Researcher: The target is the Trafficking protein particle complex subunit 2-like protein from Rhabditida: MVISVAIITKESSPLYLNVSEKESSREFDIQMFIYCSLDIVDEKVFGANKTLELYLGPLISDQNFKSFGYVTSTNVKMIIVTEVGDISLKDQDIRSMFKRLHSAYCNSLSNPFYVPGQLIKSKVLDETVKEIFAT

The starting binder is a nanobody: QVQLQESGGGLVQAGGSLRLSCAASGSISGVKAQGWYRQAPGKQRELVAAIFRSGITLYANSVKGRFTISRDNAANTVYLQMNSLKPEDTAVYYCNVRTLTGGGRLPSYWGQGTQVTVSS

Here is the predicted structure of the unmutated complex.
């Protein structure tokens, strides 16, 4: 089950963070897990990058959570957090979720009132993330 | 493999201040995050503050503006400066460290806890 989605700048500032309502009591633990995951994104991107693929795959896990990474060509980082041991979510499902998330992110940037670097307020992004949580 | 030594708890009147310390030793090369949790009687343990290897900090809403987490990298020690203390801050405070190990695992290590009591 997907429990959180984050979009984070190259400078590690959040642009979007959503935690599923079922996990809202653990929001800060989930944020801690996301920020720990960012170091692994940097290692995969800067550690002699042998592939141009945007999807990074699994990043880290603990007894509760597992994270997956994706990075755009402009170094925007996307993190999906799942329950650990969820065998119903295959790698291809996560790849599909990131493609949908990336598309919604790009759509949010076409708002002429959006100021780059600030939190994204986008109905399309919120709806996309709700669909990801329902999967 | 990581040993945590906490200090600085105690009894203080409302409005007062305390500073907690947590020194980490042992296999500390993989440390990615250091922080403080607390558990009041009859409540779940909750995150209070965390500091990451990048220098980013997180705070629970209930402590924001009153508590400050900081780190001395040379001593591998984190501090929690607690100002404007309230009776609802009364809890056992636990130091927590997250380390990255092989296979992409991120285990936690916990201190023994230190009591903070804020009297009215």
């Amino acid at each position: 089950m997907v429990i959180s989605v984050a979009i984070i700048t190259k400078e590690s500032s959040p642009l979007y963070l959503n935690v599923s309502e079922k996990e809202s009591s653990r929001e800060f633990d989930i944020q801690m897990f996301i920020y720990c995951s960012l170091d692994i994104v940097d290692e995969k991107v800067f550690g002699a990058n042998k592939t141009l693929e945007l999807y990074l795959g699994p990043l880290i896990s603990d007894q509760n959570f597992k994270s997956f990474g994706y990075v755009t060509s402009t170094n925007v980082k996307m993190i999906i957090v799942t329950e650990v041991g969820d065998i119903s979510l295959k790698d291809q499902d996560i790849r599909s979720m990131f493609k949908r998330l990336h598309s919604a992110y790009c759509n949010s940037l076409s708002n002429p009132f959006y100021v780059p670097g600030q939190l994204i307020k986008s109905k399309v992004l919120d709806e996309t993330v709700k669909e990801i949580f329902a999967t | 493999q990581v040993q945590l030594q906490e200090s600085g708890g105690g009894l203080v009147q409302a409005g007062g201040s305390l500073r907690l310390s947590c020194a980490a030793s042992g296999s500390i090369s993989g440390v990615k995050a250091q922080g403080w949790y607390r558990q009041a009687p009859g409540k779940q343990r909750e995150l209070v503050a965390a500091i990451f290897r990048s220098g980013i900090t997180l705070y629970a809403n209930s402590v924001k503006g009153r508590f400050t987490i900081s780190r001395d990298n040379a001593a591998n020690t984190v501090y929690l400066q607690m100002n404007s203390l309230k009776p609802e801050d009364t809890a056992v405070y636990y130091c927590n460290v997250r380390t990255l190990t092989g296979g992409g695992r991120l285990p936690s290590y916990w201190g023994q806890g230190t009591q903070v009591t804020v009297s009215s």

Where do they meet?

Modeller: Mostly along a helical face of the target, running from Phe28 through Met32, Tyr35 and Cys36 to Asp39 and Glu43, and at a neighbouring stretch from Ile60 to Asp62. The nanobody lays CDR2 and some framework against the helix, while CDR3 reaches that neighbouring stretch. Both chains are numbered sequentially, with no antibody scheme. Every effect rests on a computer's assessment of a predicted interface, so structures and outcomes alike are computed, not measured.

Researcher: What does Gly30→Asn + Thr101→Phe do to the nanobody?

Modeller: It is predicted to improve binding, and becomes the best design so far. Neither position, in CDR1 and CDR3 respectively, touches the target steadily before or after, and binder Arg98 loses its packing against target Met32. The contacts don't explain the gain, and neither mutation can be credited alone.

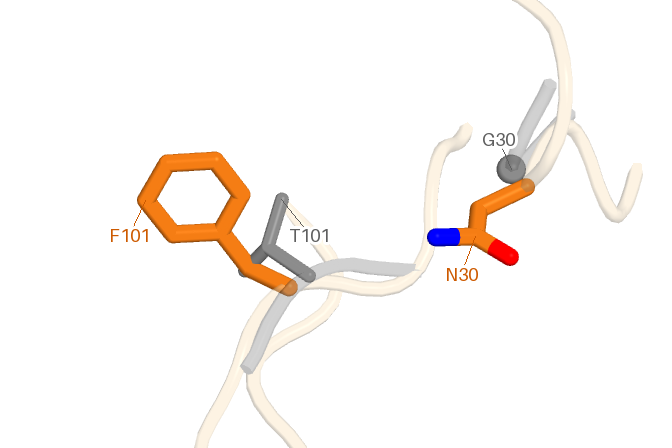
Gly30→Asn + Thr101→Phe, with no target residue near enough to draw; close-ups show old side chains in gray, new ones in orange and target residues in blue. These views use one predicted model apiece and draw its polar contacts as dashes; the text goes by what most predictions agree on, which may be fewer bonds.

Researcher: Building on that, what about Leu106→Tyr in CDR3?

Modeller: Predicted binding is greatly impaired. Like leucine, tyrosine lies against target Phe33, Cys36 and Ile60 and makes a backbone hydrogen bond with Ser61, though binder Lys32 comes off target Cys36. So little changes that the cause is uncertain, but a large ring with a polar tip may fit this hydrophobic patch poorly.

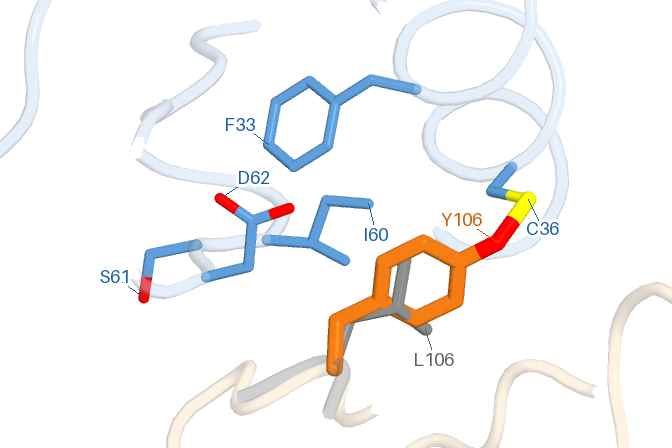
Leu106→Tyr beside target Phe33, Cys36, Ile60, Ser61 and Asp62.

Researcher: And Tyr59→Phe in CDR2?

Modeller: Predicted binding is essentially unchanged, so Tyr59 stays. Either ring only grazes target Phe28, which suggests that the hydroxyl matters little. Binder Arg98 regains its contact with target Met32, to no evident benefit.

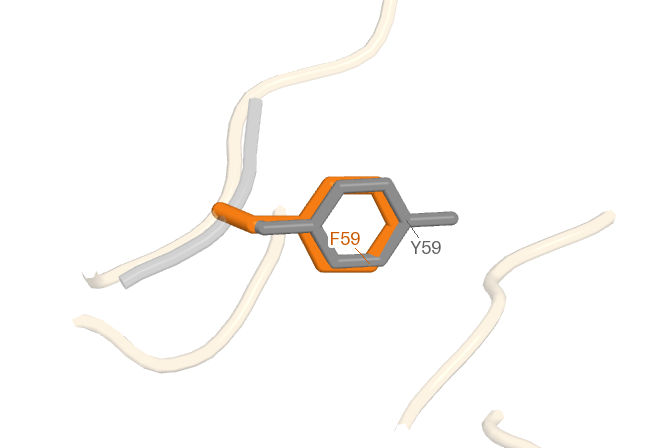
Tyr59→Phe, with no target residue within drawing range.

Researcher: How does Leu106→Ile fare?

Modeller: It is predicted to bind about as well, and leucine stays. Isoleucine keeps target Cys36, Ile60 and the Ser61 backbone bond, but lets go of Phe33. An aliphatic side chain of the same size seems acceptable. Binder Lys32 again leaves target Cys36, so that loss alone is unlikely to explain the tyrosine result.

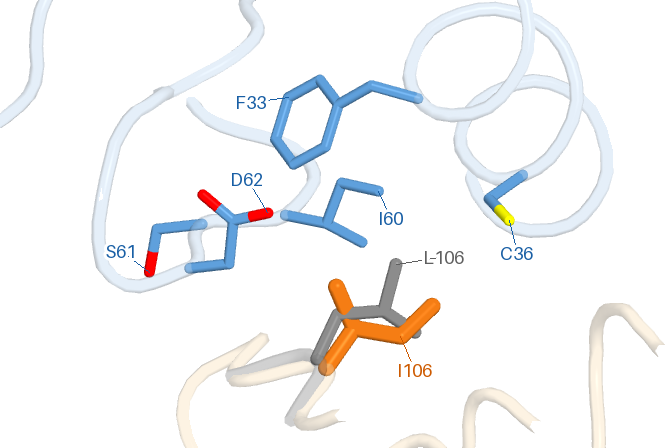
Leu106→Ile with target Phe33, Cys36, Ile60, Ser61 and Asp62.

Researcher: What happens with Phe52→Trp + Gly104→Ala?

Modeller: The pair is predicted to impair binding severely. In CDR2, tryptophan keeps phenylalanine's contacts with target Met32, Tyr35 and Cys36 and adds a hydrogen bond to the Met32 backbone. In CDR3, alanine preserves the backbone bond to target Ser61. However, binder Lys32 loses its salt bridge to target Glu43 and its packing on Asp39, and binder Ile56 leaves target Ser12. The bigger ring may displace its neighbours, although the alanine could also be responsible.

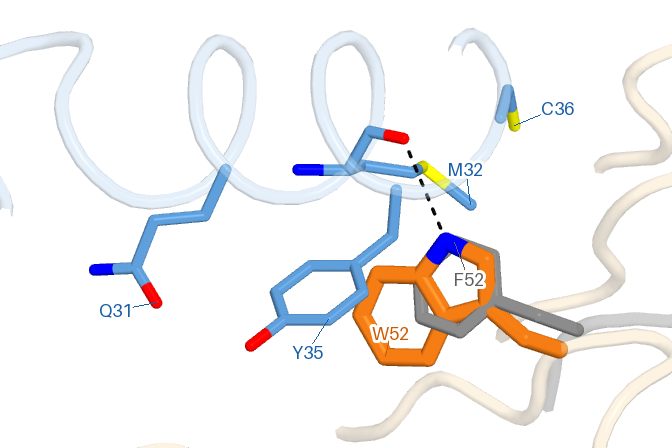
Phe52→Trp against target Gln31, Met32, Tyr35 and Cys36.

Researcher: What about Arg53→Glu + Arg105→Tyr?

Modeller: There is no clear change in predicted binding, and neither is kept. Arg53 in CDR2 rests against target Asp39, so glutamate puts two negative charges close together. In CDR3, Arg105 only brushes target Ser61, whereas tyrosine packs against Ser61 and Asp62. Repulsion and extra packing might cancel, or both might be minor.

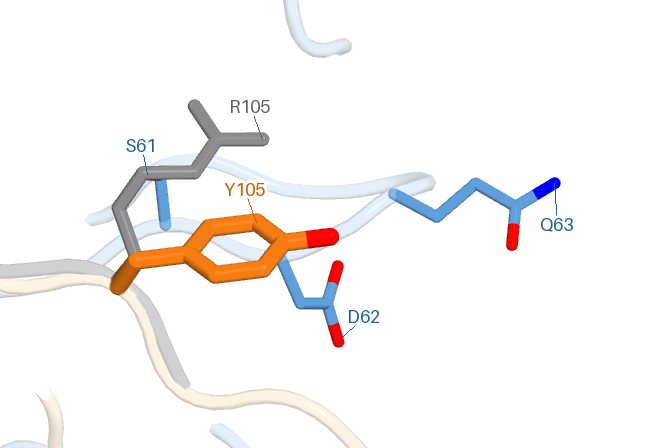
Arg105→Tyr near target Ser61, Asp62 and Gln63.

Researcher: And Ala33→Arg in CDR1?

Modeller: That is predicted to impair binding drastically. Alanine sits just within reach of target Met32 and Cys36, and with arginine the nanobody cannot be placed reliably. There are no trustworthy new contacts to read, but a long, charged side chain probably lacks room against this nonpolar surface.

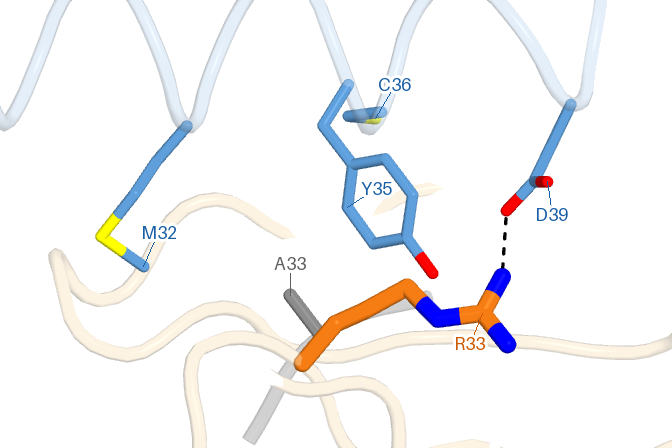
Ala33→Arg facing target Met32, Tyr35, Cys36 and Asp39.

Researcher: What does Lys32→Gly do, next door?

Modeller: It impairs predicted binding. Lysine packs against target Cys36 and Asp39 and forms salt bridges with Asp39 and Glu43. Glycine hardly reaches the target, and a new contact between binder Leu100 and target Asp39 does not compensate. Packing and charge vanish together, so this variant cannot say which matters.

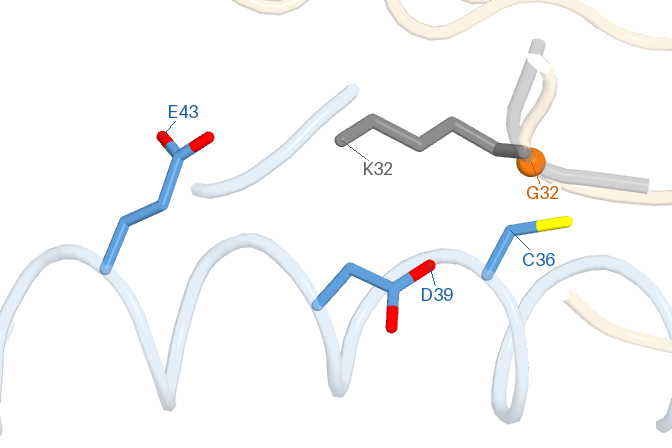
Lys32→Gly opposite target Cys36, Asp39 and Glu43.

Researcher: How about Phe52→Gln?

Modeller: Glutamine is predicted to impair binding. Of phenylalanine's target partners it keeps Tyr35, losing Met32 and Cys36. Binder Leu58 picks up target Met32, but binder Lys32 loses its packing and its bridge to target Glu43. A polar amide is probably a poor cover for this hydrophobic part of the helix.

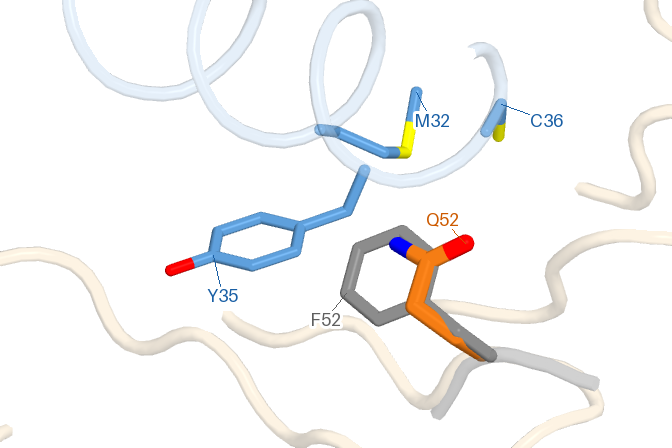
Phe52→Gln alongside target Met32, Tyr35 and Cys36.

Researcher: And Ala50→Ile + Phe52→Tyr, both in CDR2?

Modeller: Predicted binding is heavily impaired, and no dependable arrangement of the complex emerges. Both original residues press on target Met32, and both replacements are larger. Crowding around that methionine is plausible, but I can't assign it to either mutation.

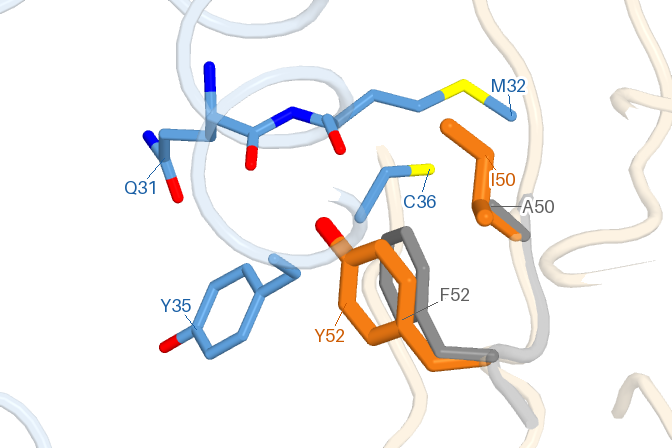
Ala50→Ile + Phe52→Tyr overlaid on the earlier design's pose, with target Gln31, Met32, Tyr35 and Cys36.

Researcher: What comes of Phe52→Trp + Leu100→Tyr?

Modeller: A large impairment is predicted here too. Leu100 in CDR3 originally rests on target Ile40, but the variant's position on the target is too uncertain to describe. Every variant so far with a bigger ring at 52 fares badly, which hints at limited space, though each carries a second mutation.

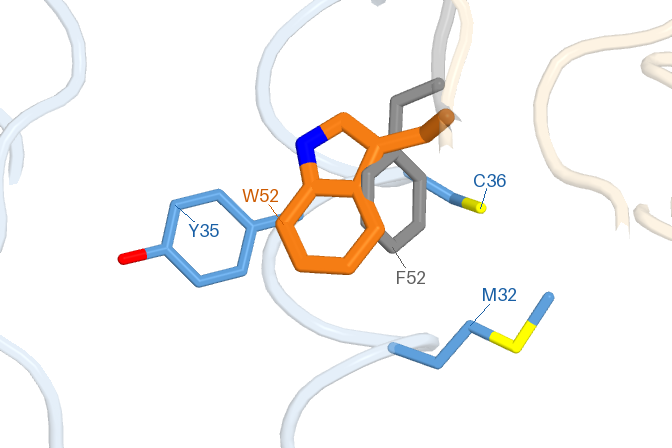
Phe52→Trp next to target Met32, Tyr35 and Cys36.

Researcher: What about Phe52→Met?

Modeller: Methionine is predicted to improve binding, and joins Asn30 and Phe101 in the best design so far. It holds target Met32 and Tyr35 while giving up Cys36. Binder Leu58 gains target Met32, and binder Lys32 stops packing on target Asp39 but keeps that salt bridge. Methionine is flexible like glutamine yet nonpolar like phenylalanine, a combination that may let it settle against the helix better than either.

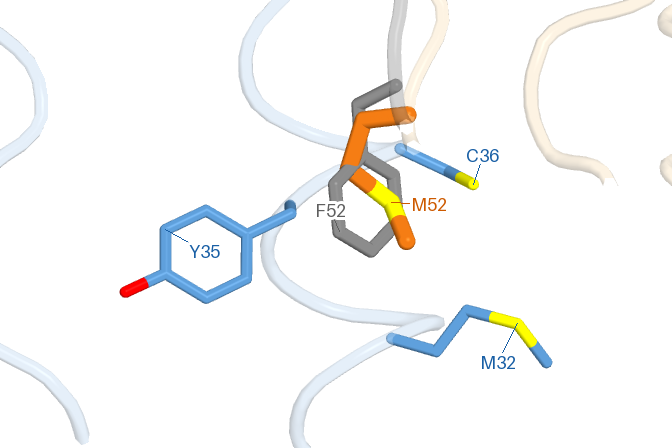
Phe52→Met with target Met32, Tyr35 and Cys36.

Researcher: From there, what does Arg105→Glu + Leu106→Val do?

Modeller: It sharply impairs predicted binding. Position 105 still only skims target Ser61. Valine retains target Ile60 and the Ser61 backbone bond but loses Phe33 and Cys36. Since isoleucine does without Phe33, falling short of Cys36 may be the cost. The charge reversal near target Asp62 could contribute as well.

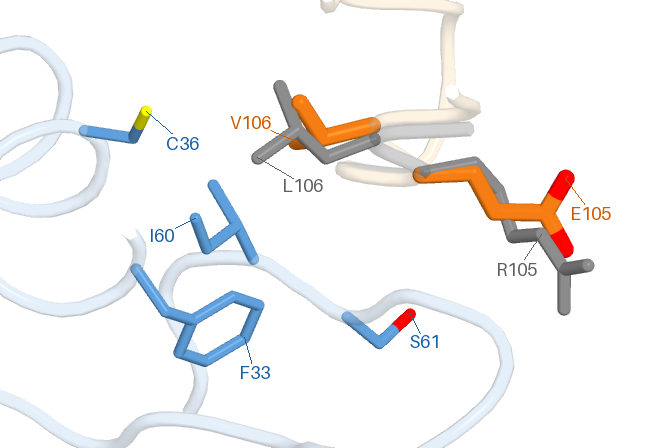
Arg105→Glu + Leu106→Val by target Phe33, Cys36, Ile60 and Ser61.

Researcher: And Ser54→Asn in CDR2?

Modeller: Predicted binding holds level, so serine stays. It has no consistent partner on the target, and asparagine makes just a glancing contact with target Ser12. This looks like a tolerant spot on the rim.

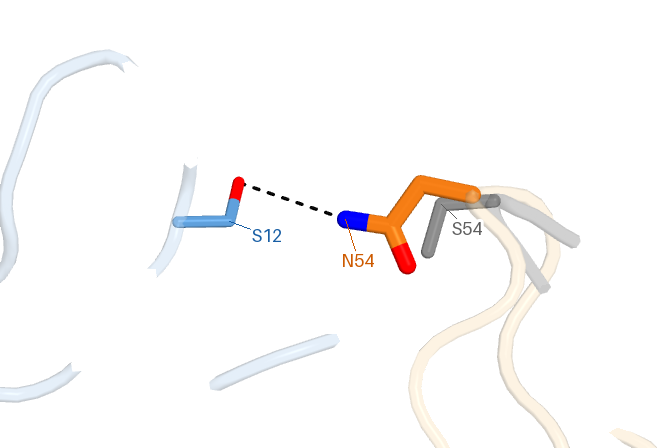
Ser54→Asn near target Ser12.

Researcher: How does Lys32→Leu fare?

Modeller: It is predicted to improve binding, making this the best design so far. Leucine keeps the packing against target Cys36 and gives up the salt bridge to Asp39. Elsewhere, binder Ala50 gains target Met32, and binder Leu58 and Ala60 gain target Phe28. Contacts with target Gln31, Ile40 and Phe33 drop away, suggesting that the nanobody shifts a little. Taken with the glycine result, this implies that covering Cys36 matters more here than carrying a charge.

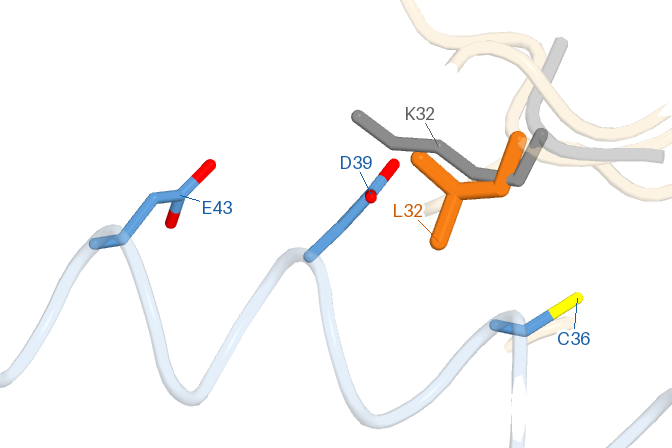
Lys32→Leu facing target Cys36, Asp39 and Glu43.

Researcher: With Leu32 in place, what about Ser54→Asn + Thr57→Arg?

Modeller: Predicted binding scarcely moves, and the pair is not carried forward. Position 54 trades a faint contact with target Asp39 for one with Ser12. Position 57, also in CDR2, engages the target steadily as neither threonine nor arginine.

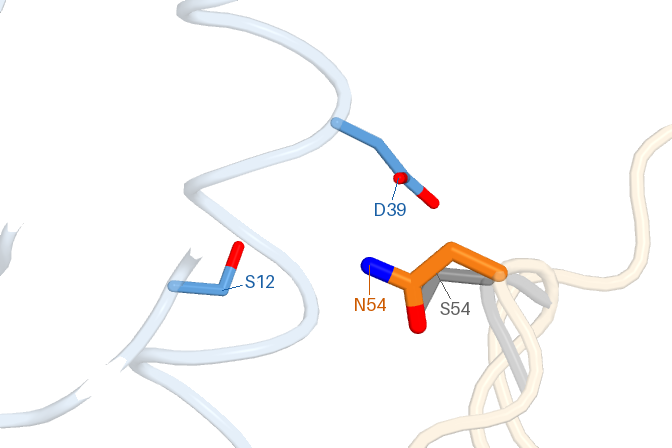
Ser54→Asn with target Ser12 and Asp39.

Researcher: And Ile56→Leu + Leu58→Ala, in the same loop?

Modeller: Together they are predicted to impair binding substantially. Position 56 stays against target Tyr35. Leu58 spans target Phe28, Met32 and Tyr35, whereas alanine reaches only the first two. Thinner hydrophobic packing is the likelier cause, but the altered branching at 56 isn't ruled out.

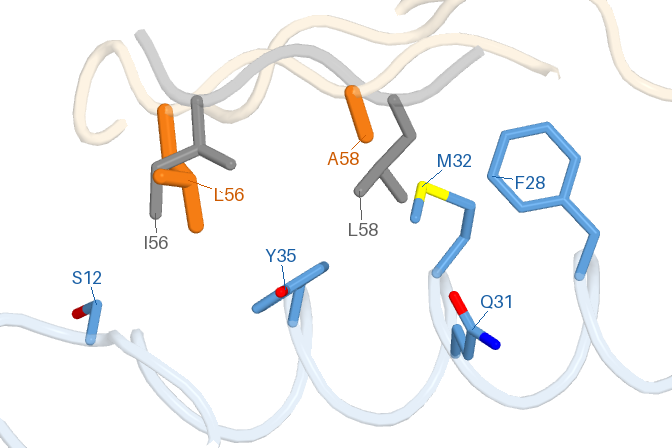
Ile56→Leu + Leu58→Ala among target Ser12, Phe28, Gln31, Met32 and Tyr35.

Researcher: What does Thr57→Arg + Ser108→Gly do?

Modeller: It makes no appreciable difference to predicted binding and is not kept. Neither position 57 nor position 108 in CDR3 has a lasting target contact before or after, which fits the lack of effect.

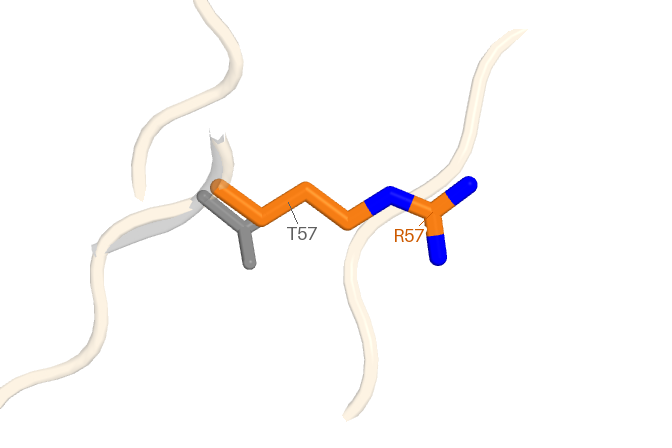
Thr57→Arg, with no target residue close enough to show.

Researcher: Which design is best overall?

Modeller: The one carrying Gly30→Asn + Lys32→Leu + Phe52→Met + Thr101→Phe. Its interface is modelled with confidence, and it is predicted to bind far better than the starting nanobody.

Its sequence is: QVQLQESGGGLVQAGGSLRLSCAASGSISNVLAQGWYRQAPGKQRELVAAIMRSGITLYANSVKGRFTISRDNAANTVYLQMNSLKPEDTAVYYCNVRTLFGGGRLPSYWGQGTQVTVSS

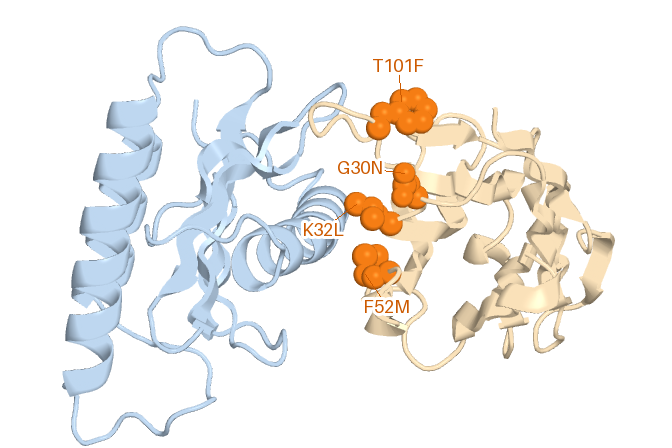
The final complex, with the target in pale blue, the binder in pale orange and side chains that differ from the start as orange spheres.

Researcher: So what does this target want from a binder?

Modeller: The predictions favor well-fitted nonpolar side chains along the helix. Target Phe28, Met32 and Tyr35 are covered by binder Leu47, Ala50, Met52, Ile56, Leu58 and Ala60, with a flexible hydrophobic residue preferred at 52. Target Cys36 is best served by leucine at binder position 32 and leucine or isoleucine at 106.

Polar contacts surround that core. The backbones of binder Gly104 and Leu106 hydrogen-bond to target Ser61, binder Tyr37 bonds to target Asp29, and binder Arg98 pairs with target Asp62. Binder Arg53 bridges to target Asp39 and Glu43 in the final design, though an earlier variant tolerates its replacement.

On the binder, the predictions argue against arginine at 33, glycine at 32, glutamine at 52 and tyrosine at 106. Less certainly, because those mutations come in pairs, they disfavor more bulk at 50 and 52 and shorter side chains at 58 and 106. The substitutions tried at 54, 57, 59 and 108 offer little either way.